The binder covers a mostly helical surface of the ribonuclease VapC, where small hydrophobic side chains lie among polar and charged ones. It is a 63-residue minibinder that meets this surface with two helices and the loops at its ends.

Target sequence: MIALDSSALIALVQNEPEAQRIAERMAAAAKWLIGYPTELELHMVTAGKSNEAAARQVLHRLIGDAERISFDRVHLTAAQLAFDRFGKGRHPAALNYGDCMAYAVARVANCPLLYKGEDFARTDIRPVL

Starting binder: MVLLKKVKLSPEQQKELDKDIRVVRESMKEFIKQGGGNTEPFGAVLTTVELALKLLEVRRRNR

Computed backbone of the complex, before any changes:
């Protein structure tokens, strides 16, 4: 079971260097979790791009297989703690709003987070990669 | 670790791949028609379409 961060899904769709490894780790995981706030983030990041419709089609197919996680009070507590420890302006990890949303899903489910980049690597969250 | 490049799609999944490729190509044609010059982002998505179907096939096999 893994939680999905937007950074990994965007890397996949944009065929960044990590795309093959990300896809293989997703294929190996029995279950994918994605928070609705992260799904909104993906919608916003792809909006207005030249490849908007194409990127959304591929993302929709992929995340259609994921379990959707509602952001409730338990997630709020986890996201607040993540910001206090690792947030932008407080820690070198510099977690932003969207990062705290994805962190909360992984923390509450007690599973690794699939992400790309350095921000989460500087936190205590377990990586998939 | 599953080596996705070695996964073969079924005839049904090949038809799904063809449909997704058509959607990406239609989006690219419309972008060019509107005067757009940079199609590199569409190329990235095209590369990903087959990979996505292969990963979904592996998950289907494991359910």
């Amino acid at each position: 079971m893994i939680a999905l961060d937007s950074s990994a899904l965007i890397a996949l769709v944009q065929n960044e260097p990590e795309a093959q490894r990300i896809a293989e780790r997703m294929a190996a995981a029995a279950k994918w979790l994605i928070g609705y706030p992260t799904e909104l983030e993906l919608h916003m990041v792809t909006a207005g791009k030249s490849n908007e419709a194409a990127a959304r089609q591929v993302l929709h197919r992929l995340i259609g297989d994921a379990e959707r996680i509602s952001f409730d009070r338990v997630h709020l507590t986890a996201a607040q703690l993540a910001f206090d420890r690792f947030g932008k302006g407080r820690h070198p990890a510099a977690l932003n709003y969207g990062d705290c949303m994805a962190y909360a899903v992984a923390r509450v489910a007690n599973c690794p987070l699939l992400y790309k980049g350095e921000d989460f690597a500087r936190t205590d969250i377990r990586p998939v990669l | 670790m599953v080596l996705l490049k070695k996964v073969k799609l079924s005839p049904e999944q090949q038809k799904e791949l063809d449909k997704d490729i058509r959607v990406v190509r239609e989006s690219m044609k419309e972008f060019i028609k509107q005067g757009g010059g940079n199609t590199e982002p569409f190329g990235a998505v095209l590369t990903t379409v087959e990979l996505a179907l292969k990963l979904l096939e592996v998950r289907r096999r494991n359910r």

All structures and outcomes here are computed, not measured. Each trial makes replacements in the best binder so far, called the parent sequence. Residues belong to the binder unless marked as the target's.

What happens with V23->K in helix 1 and T47->V in helix 2?

Prediction: A large predicted loss. In the parent sequence, V23 rests against target Q57 and T47 against target N15. The variant cannot be placed reliably, so the effects of adding a charge and removing a hydroxyl remain unclear.

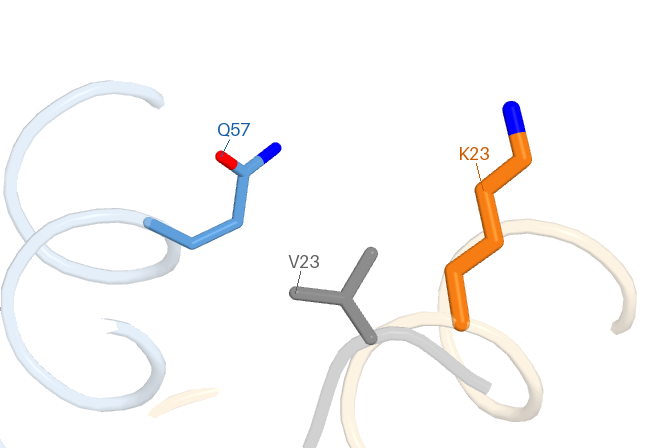
V23->K near target Q57, overlaid on the parent's pose, with the old side chain gray, the new orange and the target blue. In every panel, a dashed line is a polar contact in that particular model; the text goes by what most predictions agree on, which may be fewer bonds.

How does the binder fare with L3->N in the opening loop and V45->L in helix 2?

Prediction: Predicted affinity rises sharply, and both replacements are kept. Position 3 only grazes target E24 either way. L45 retains valine's contacts with target A54 and A55 and also reaches target V13, N51 and V58. The longer side chain probably fills this largely hydrophobic patch better, although V24, L53 and L56 lose contacts.

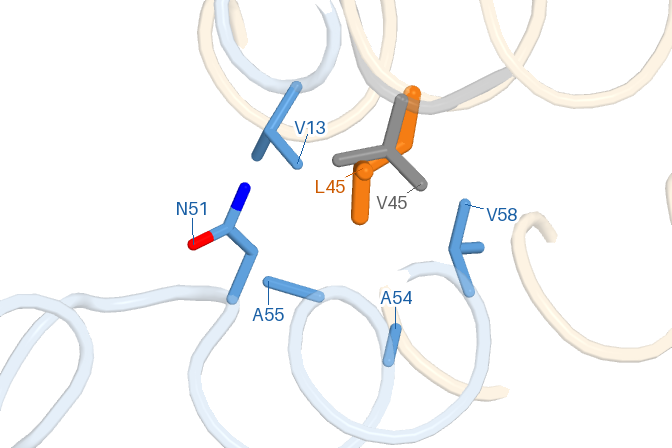
V45->L among target V13, N51, A54, A55 and V58.

What follows from F42->Y and L45->F, both in helix 2?

Prediction: Predicted affinity is much lower. F42 lies against target S50 and N51, beside the patch that L45 fills. No dependable pose emerges, but the added hydroxyl or the new ring may crowd this area.

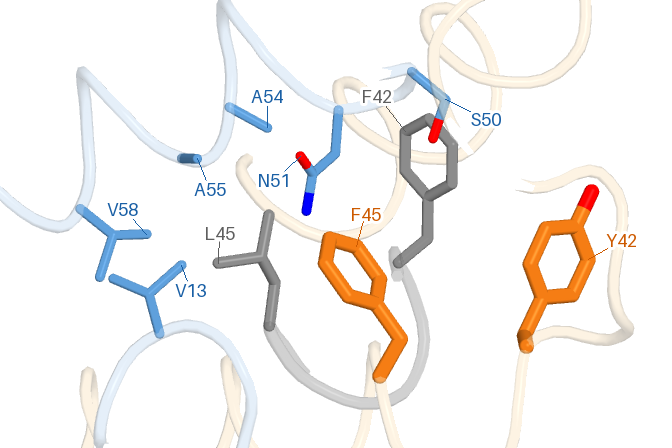
L45->F and F42->Y on the parent's pose, with target V13, S50, N51, A54, A55 and V58.

What about D20->P in helix 1 with L51->A in helix 2?

Prediction: This is expected to be a far weaker binder, and its placement is uncertain. D20 forms a salt bridge with target R61, and L51 touches target Q20. Proline removes the charge and tends to break helices, while alanine offers less packing surface. Either could be responsible.

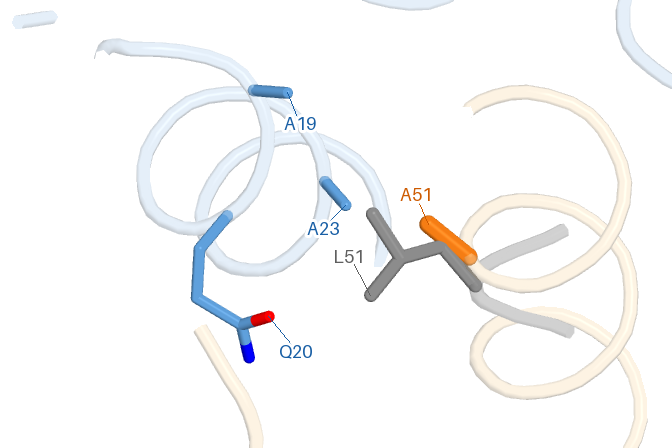
L51->A on the parent's pose, with target A19, Q20 and A23.

Do V2->Y in the opening loop and F31->Q in helix 1 help or hurt?

Prediction: Predicted affinity falls steeply. Position 2 still meets target A27 and A28, and position 31 still meets target S50, so the contacts do not explain the loss.

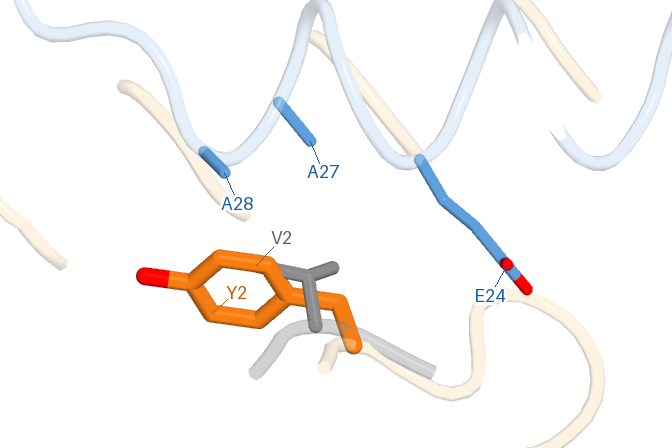
V2->Y beside target E24, A27 and A28.

How do the helix 2 neighbors L51->H and A52->G perform?

Prediction: The predicted loss is large, with no reliable pose. In the parent sequence, L51 contacts target Q20 and A52 brushes target L62. Histidine is more polar than leucine, and glycine may loosen the helix.

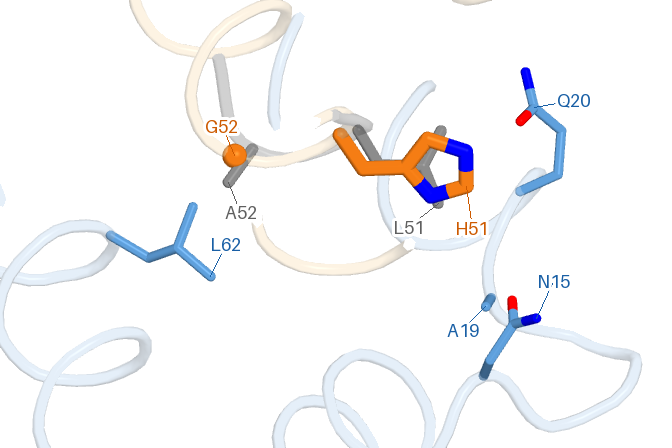
L51->H and A52->G with target N15, A19, Q20 and L62.

What if helix 2 takes L51->F and R59->E?

Prediction: Predicted affinity decreases greatly. R59 lies against target A27 and W32, hydrogen bonds to the backbone of target A29 and pairs with target D65. Glutamate would probably repel that aspartate, and phenylalanine may fit poorly by target Q20, but the variant's position is unresolved.

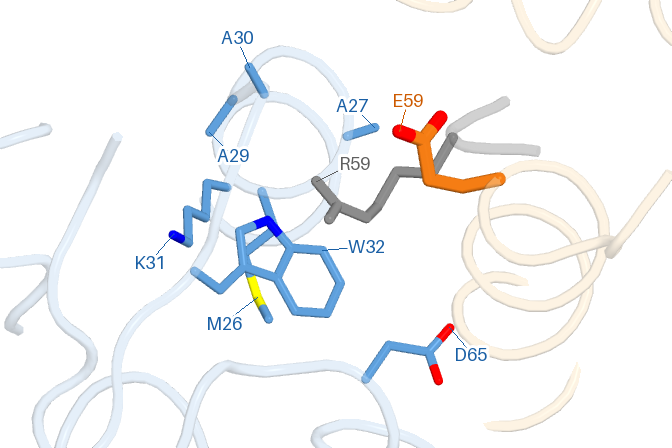
R59->E near target A27, A29, W32 and D65.

What comes of L53->V and L55->A in helix 2?

Prediction: Predicted affinity is higher, and both enter the parent sequence. V53 grazes target R61, where L53 has no stable contact. A55 keeps target A27 but gives up target A23, W32 and L62, and R59 loses some contacts too. However, A52 now presses on target L62, and L56 on target R61 and L62, suggesting that smaller side chains let the helix settle differently.

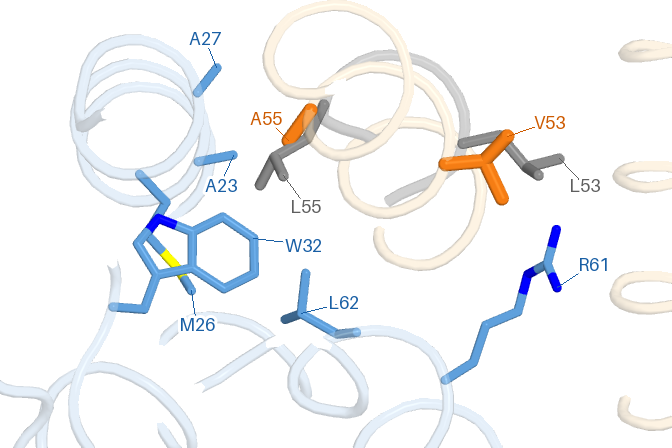
L55->A and L53->V with target A23, M26, A27, W32, R61 and L62.

What is the effect of E16->K in helix 1 and R63->A at the tail?

Prediction: Predicted affinity falls a long way. Position 16 loses its light touch on target R61, position 63 loses its salt bridge to target D65, and L4, K5 and L51 shed contacts. Repulsion between lysine and the target arginine is a plausible cause.

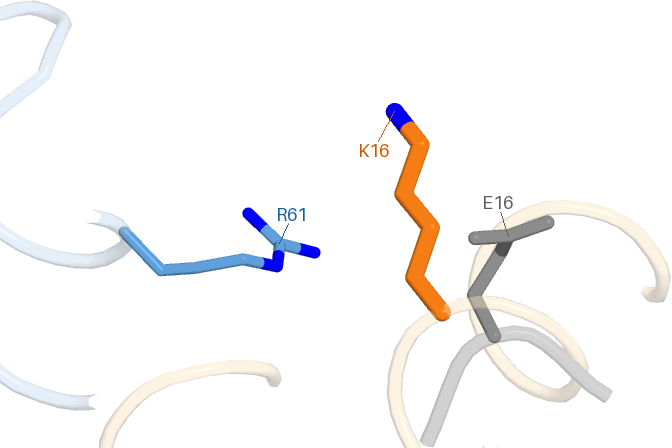
E16->K near target R61.

How do the loop replacements K5->A and R63->S fare?

Prediction: Predicted affinity is about the same, and the parent sequence stays. A5 gives up a hydrogen bond to target Q20, and S63 loses the bridge to target D65. Both links appear dispensable, which points toward E16->K as the trouble in the previous trial.

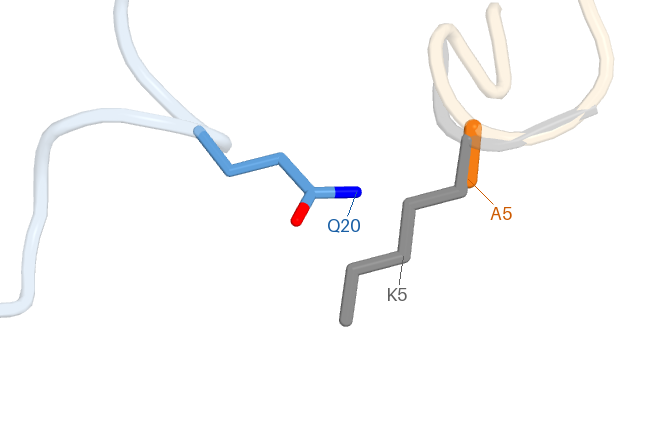
K5->A beside target Q20.

What do P41->T and T48->W do in helix 2?

Prediction: They bring a large predicted loss and leave the pose in doubt. P41 makes a backbone hydrogen bond with target N51. T48 nestles against target L12 and V13 and bonds to the former's backbone, a snug site that tryptophan probably overfills.

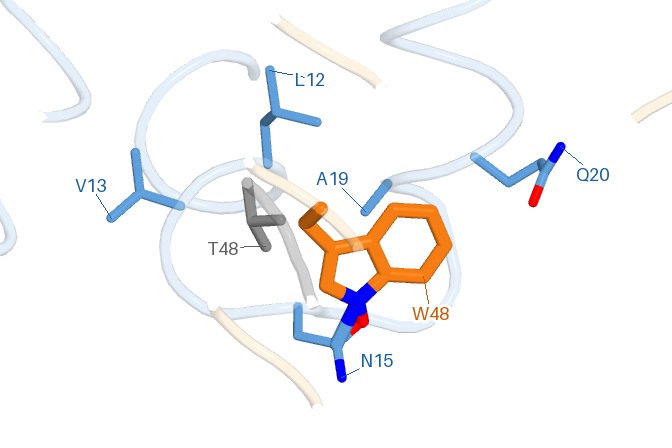
T48->W among target L12, V13, N15, A19 and Q20.

What results from E16->Q in helix 1 and V53->N in helix 2?

Prediction: A predicted gain, and both are carried forward. Where the old residues only skim target R61, Q16 packs against it and N53 hydrogen bonds to it, plausibly because an amide oxygen suits arginine's donors. L56 loses that arginine, while R59 gains bonds to the backbone of target A29 and A30.

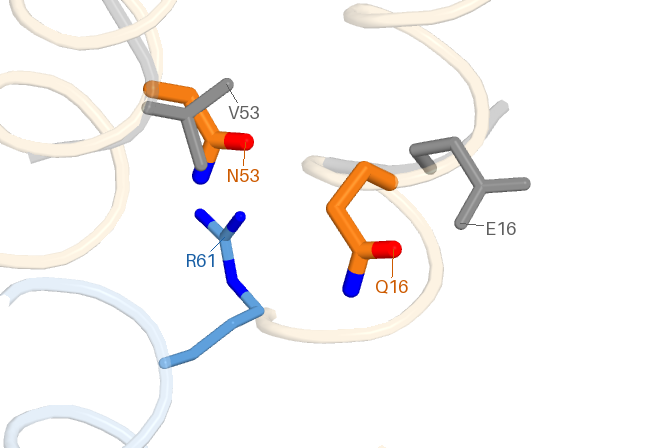
E16->Q and V53->N around target R61.

What happens when V2->Y is paired with L56->E in helix 2?

Prediction: Predicted affinity is far lower, and no trustworthy pose is found. V2 contacts target A28, and L56 covers target W32 and L62. A carboxylate likely suits those hydrophobic residues poorly, though tyrosine may also contribute.

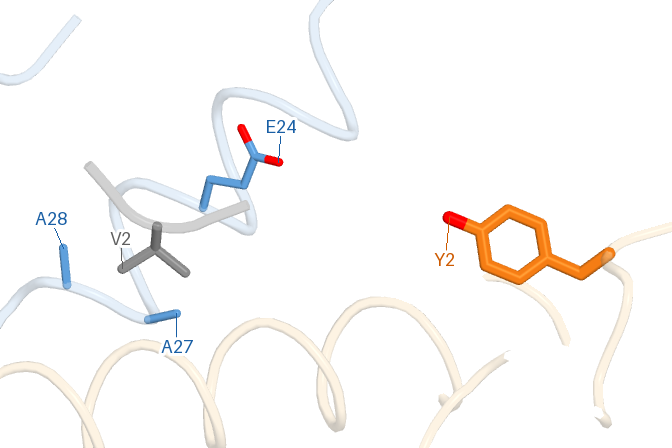
V2->Y on the parent's pose, with target E24, A27 and A28.

How does the binder respond to Q16->E and F31->Y in helix 1?

Prediction: Predicted affinity increases, making this the parent sequence. E16 adds a salt bridge to its packing against target R61, whereas Y31 trades firm contact with target S50 for a light touch on target S50 and N51. N3 and D20 gain hydrogen bonds to target Q20 and Q57, respectively. Charge pairing may help, but neither replacement is tested alone.

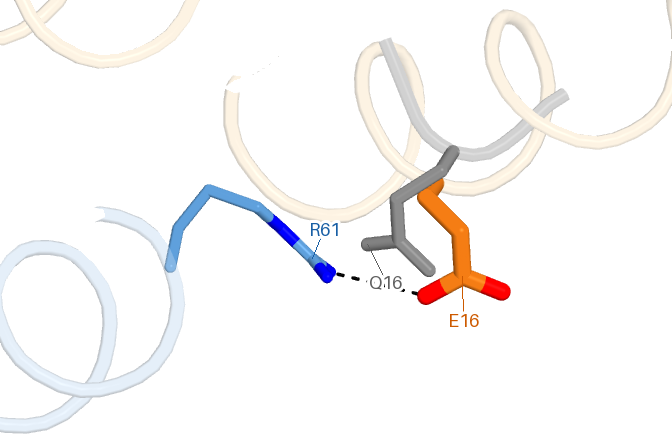
Q16->E beside target R61.

What about V2->I in the opening loop with A55->T in helix 2?

Prediction: Predicted affinity is essentially unchanged, so neither is kept. I2 spreads over target E24, A27 and A28, where valine only skims the glutamate, and T55 adds target M26 and W32. M1 loses target A28. More contacts need not mean a predicted gain.

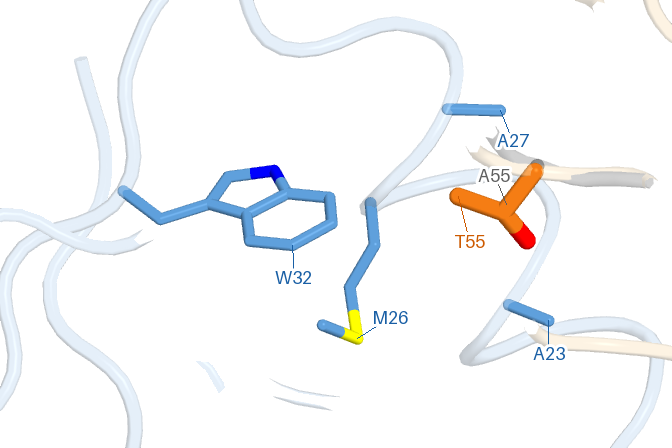
A55->T with target A23, M26, A27 and W32.

Where do A44->H and L56->K in helix 2 lead?

Prediction: The variant is expected to be a much weaker binder. A44 sits against target Q14, and L56 now against target D65. Lysine might seem a match for that aspartate, but the model gives no credible pose. Histidine's bulk or the loss of leucine's hydrophobic surface could be the cause.

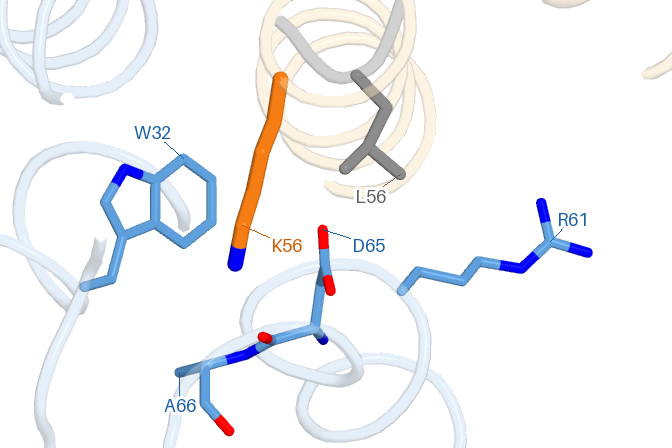
L56->K near target W32, R61, D65 and A66.

What if helix 2 carries N53->Q and L56->Y?

Prediction: Predicted affinity decreases. Q53 adds a hydrogen bond to target R61, while Y56 reaches that arginine and bonds to target G64 and D65. Elsewhere M1, E16 and S27 lose contacts with target A28, R61 and A54, respectively, so the larger side chains may disturb the wider fit.

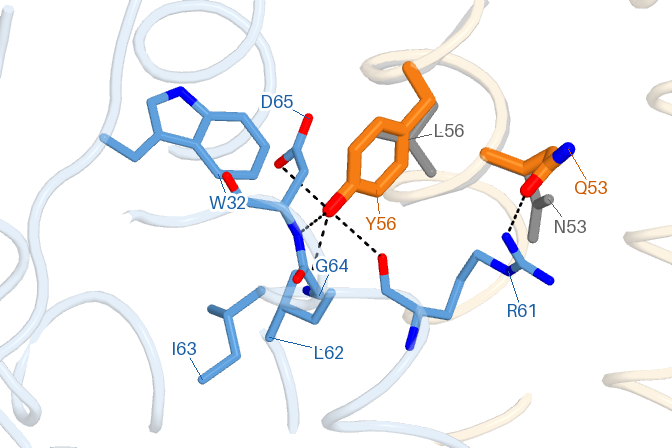
L56->Y and N53->Q with target W32, R61, G64 and D65.

How do Y31->S in helix 1 and L51->N in helix 2 turn out?

Prediction: Predicted affinity falls sharply. Neither new residue keeps a steady hold on the target. Y31 has little contact to lose, but L51 covers target A19 and A23, whose methyl groups probably favor leucine over a short amide.

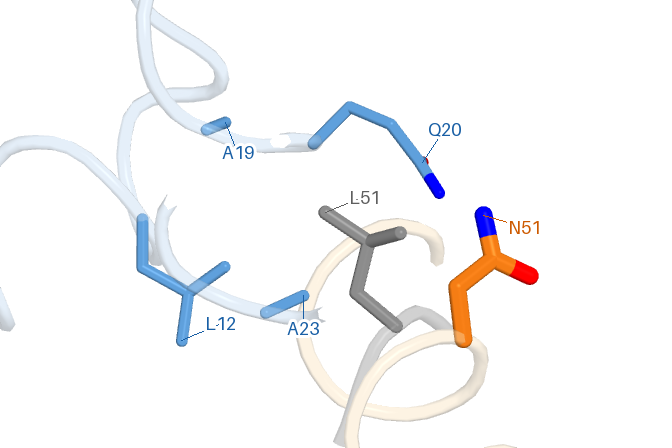
L51->N with target L12, A19, Q20 and A23.

What follows from L4->I in the opening loop and E16->D in helix 1?

Prediction: Predicted affinity holds roughly level, and the parent sequence is retained. I4 preserves the packing on target A23 and E24 and the backbone hydrogen bond, and D16 still pairs with target R61. Similar chemistry seems to do the same job.

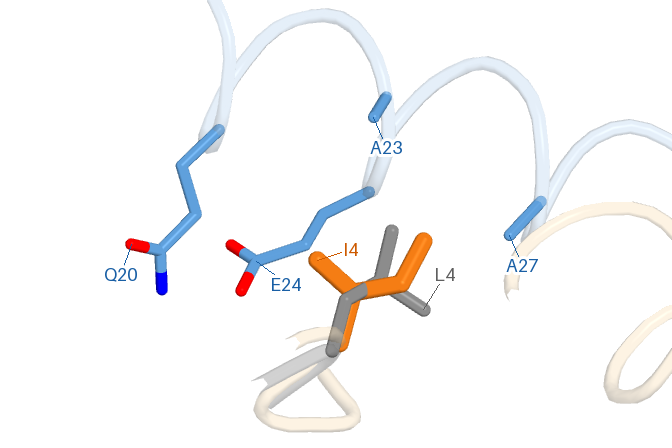
L4->I beside target Q20, A23, E24 and A27.

The best design carries L3->N, F31->Y, V45->L, L53->N and L55->A, and its predicted affinity is far higher than the starting binder's.

Final binder: MVNLKKVKLSPEQQKELDKDIRVVRESMKEYIKQGGGNTEPFGALLTTVELANKALEVRRRNR

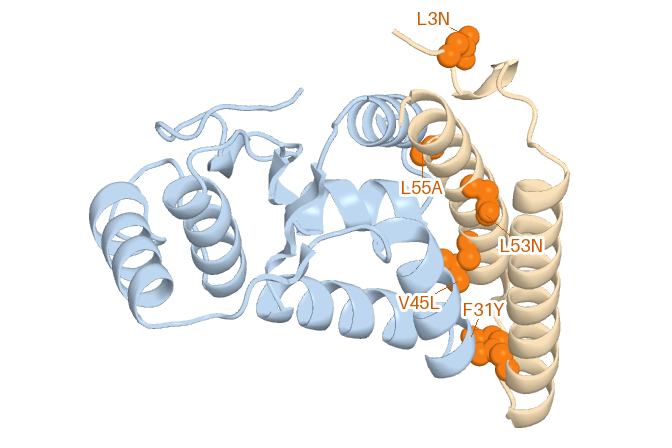
The final complex, with the target pale blue, the binder pale orange and side chains that differ from the start as orange spheres.

The predictions favor a binder whose helix 2 lays moderately sized side chains on the target: leucine at 45 against target V13 and V58, threonine at 48 bonding to the backbone of target L12 and V13, and leucine at 51 over target A19 and A23. Alanine or threonine suffices at 55, and leucine is preferred at 56. Around this core, they favor acidic residues at 16 and 20 and asparagine at 53 facing target R61, with arginine at 59 pairing with target D65. The side chains at 5 and 63 seem less important.

Because replacements come in pairs, individual preferences remain inferences. With that caution, the predictions argue against aromatic rings at 2, 45, 48 and 51, small or polar residues at 51, positive charge at 16, either charge at 56, negative charge at 59, and new prolines or glycines in the middle of the helices.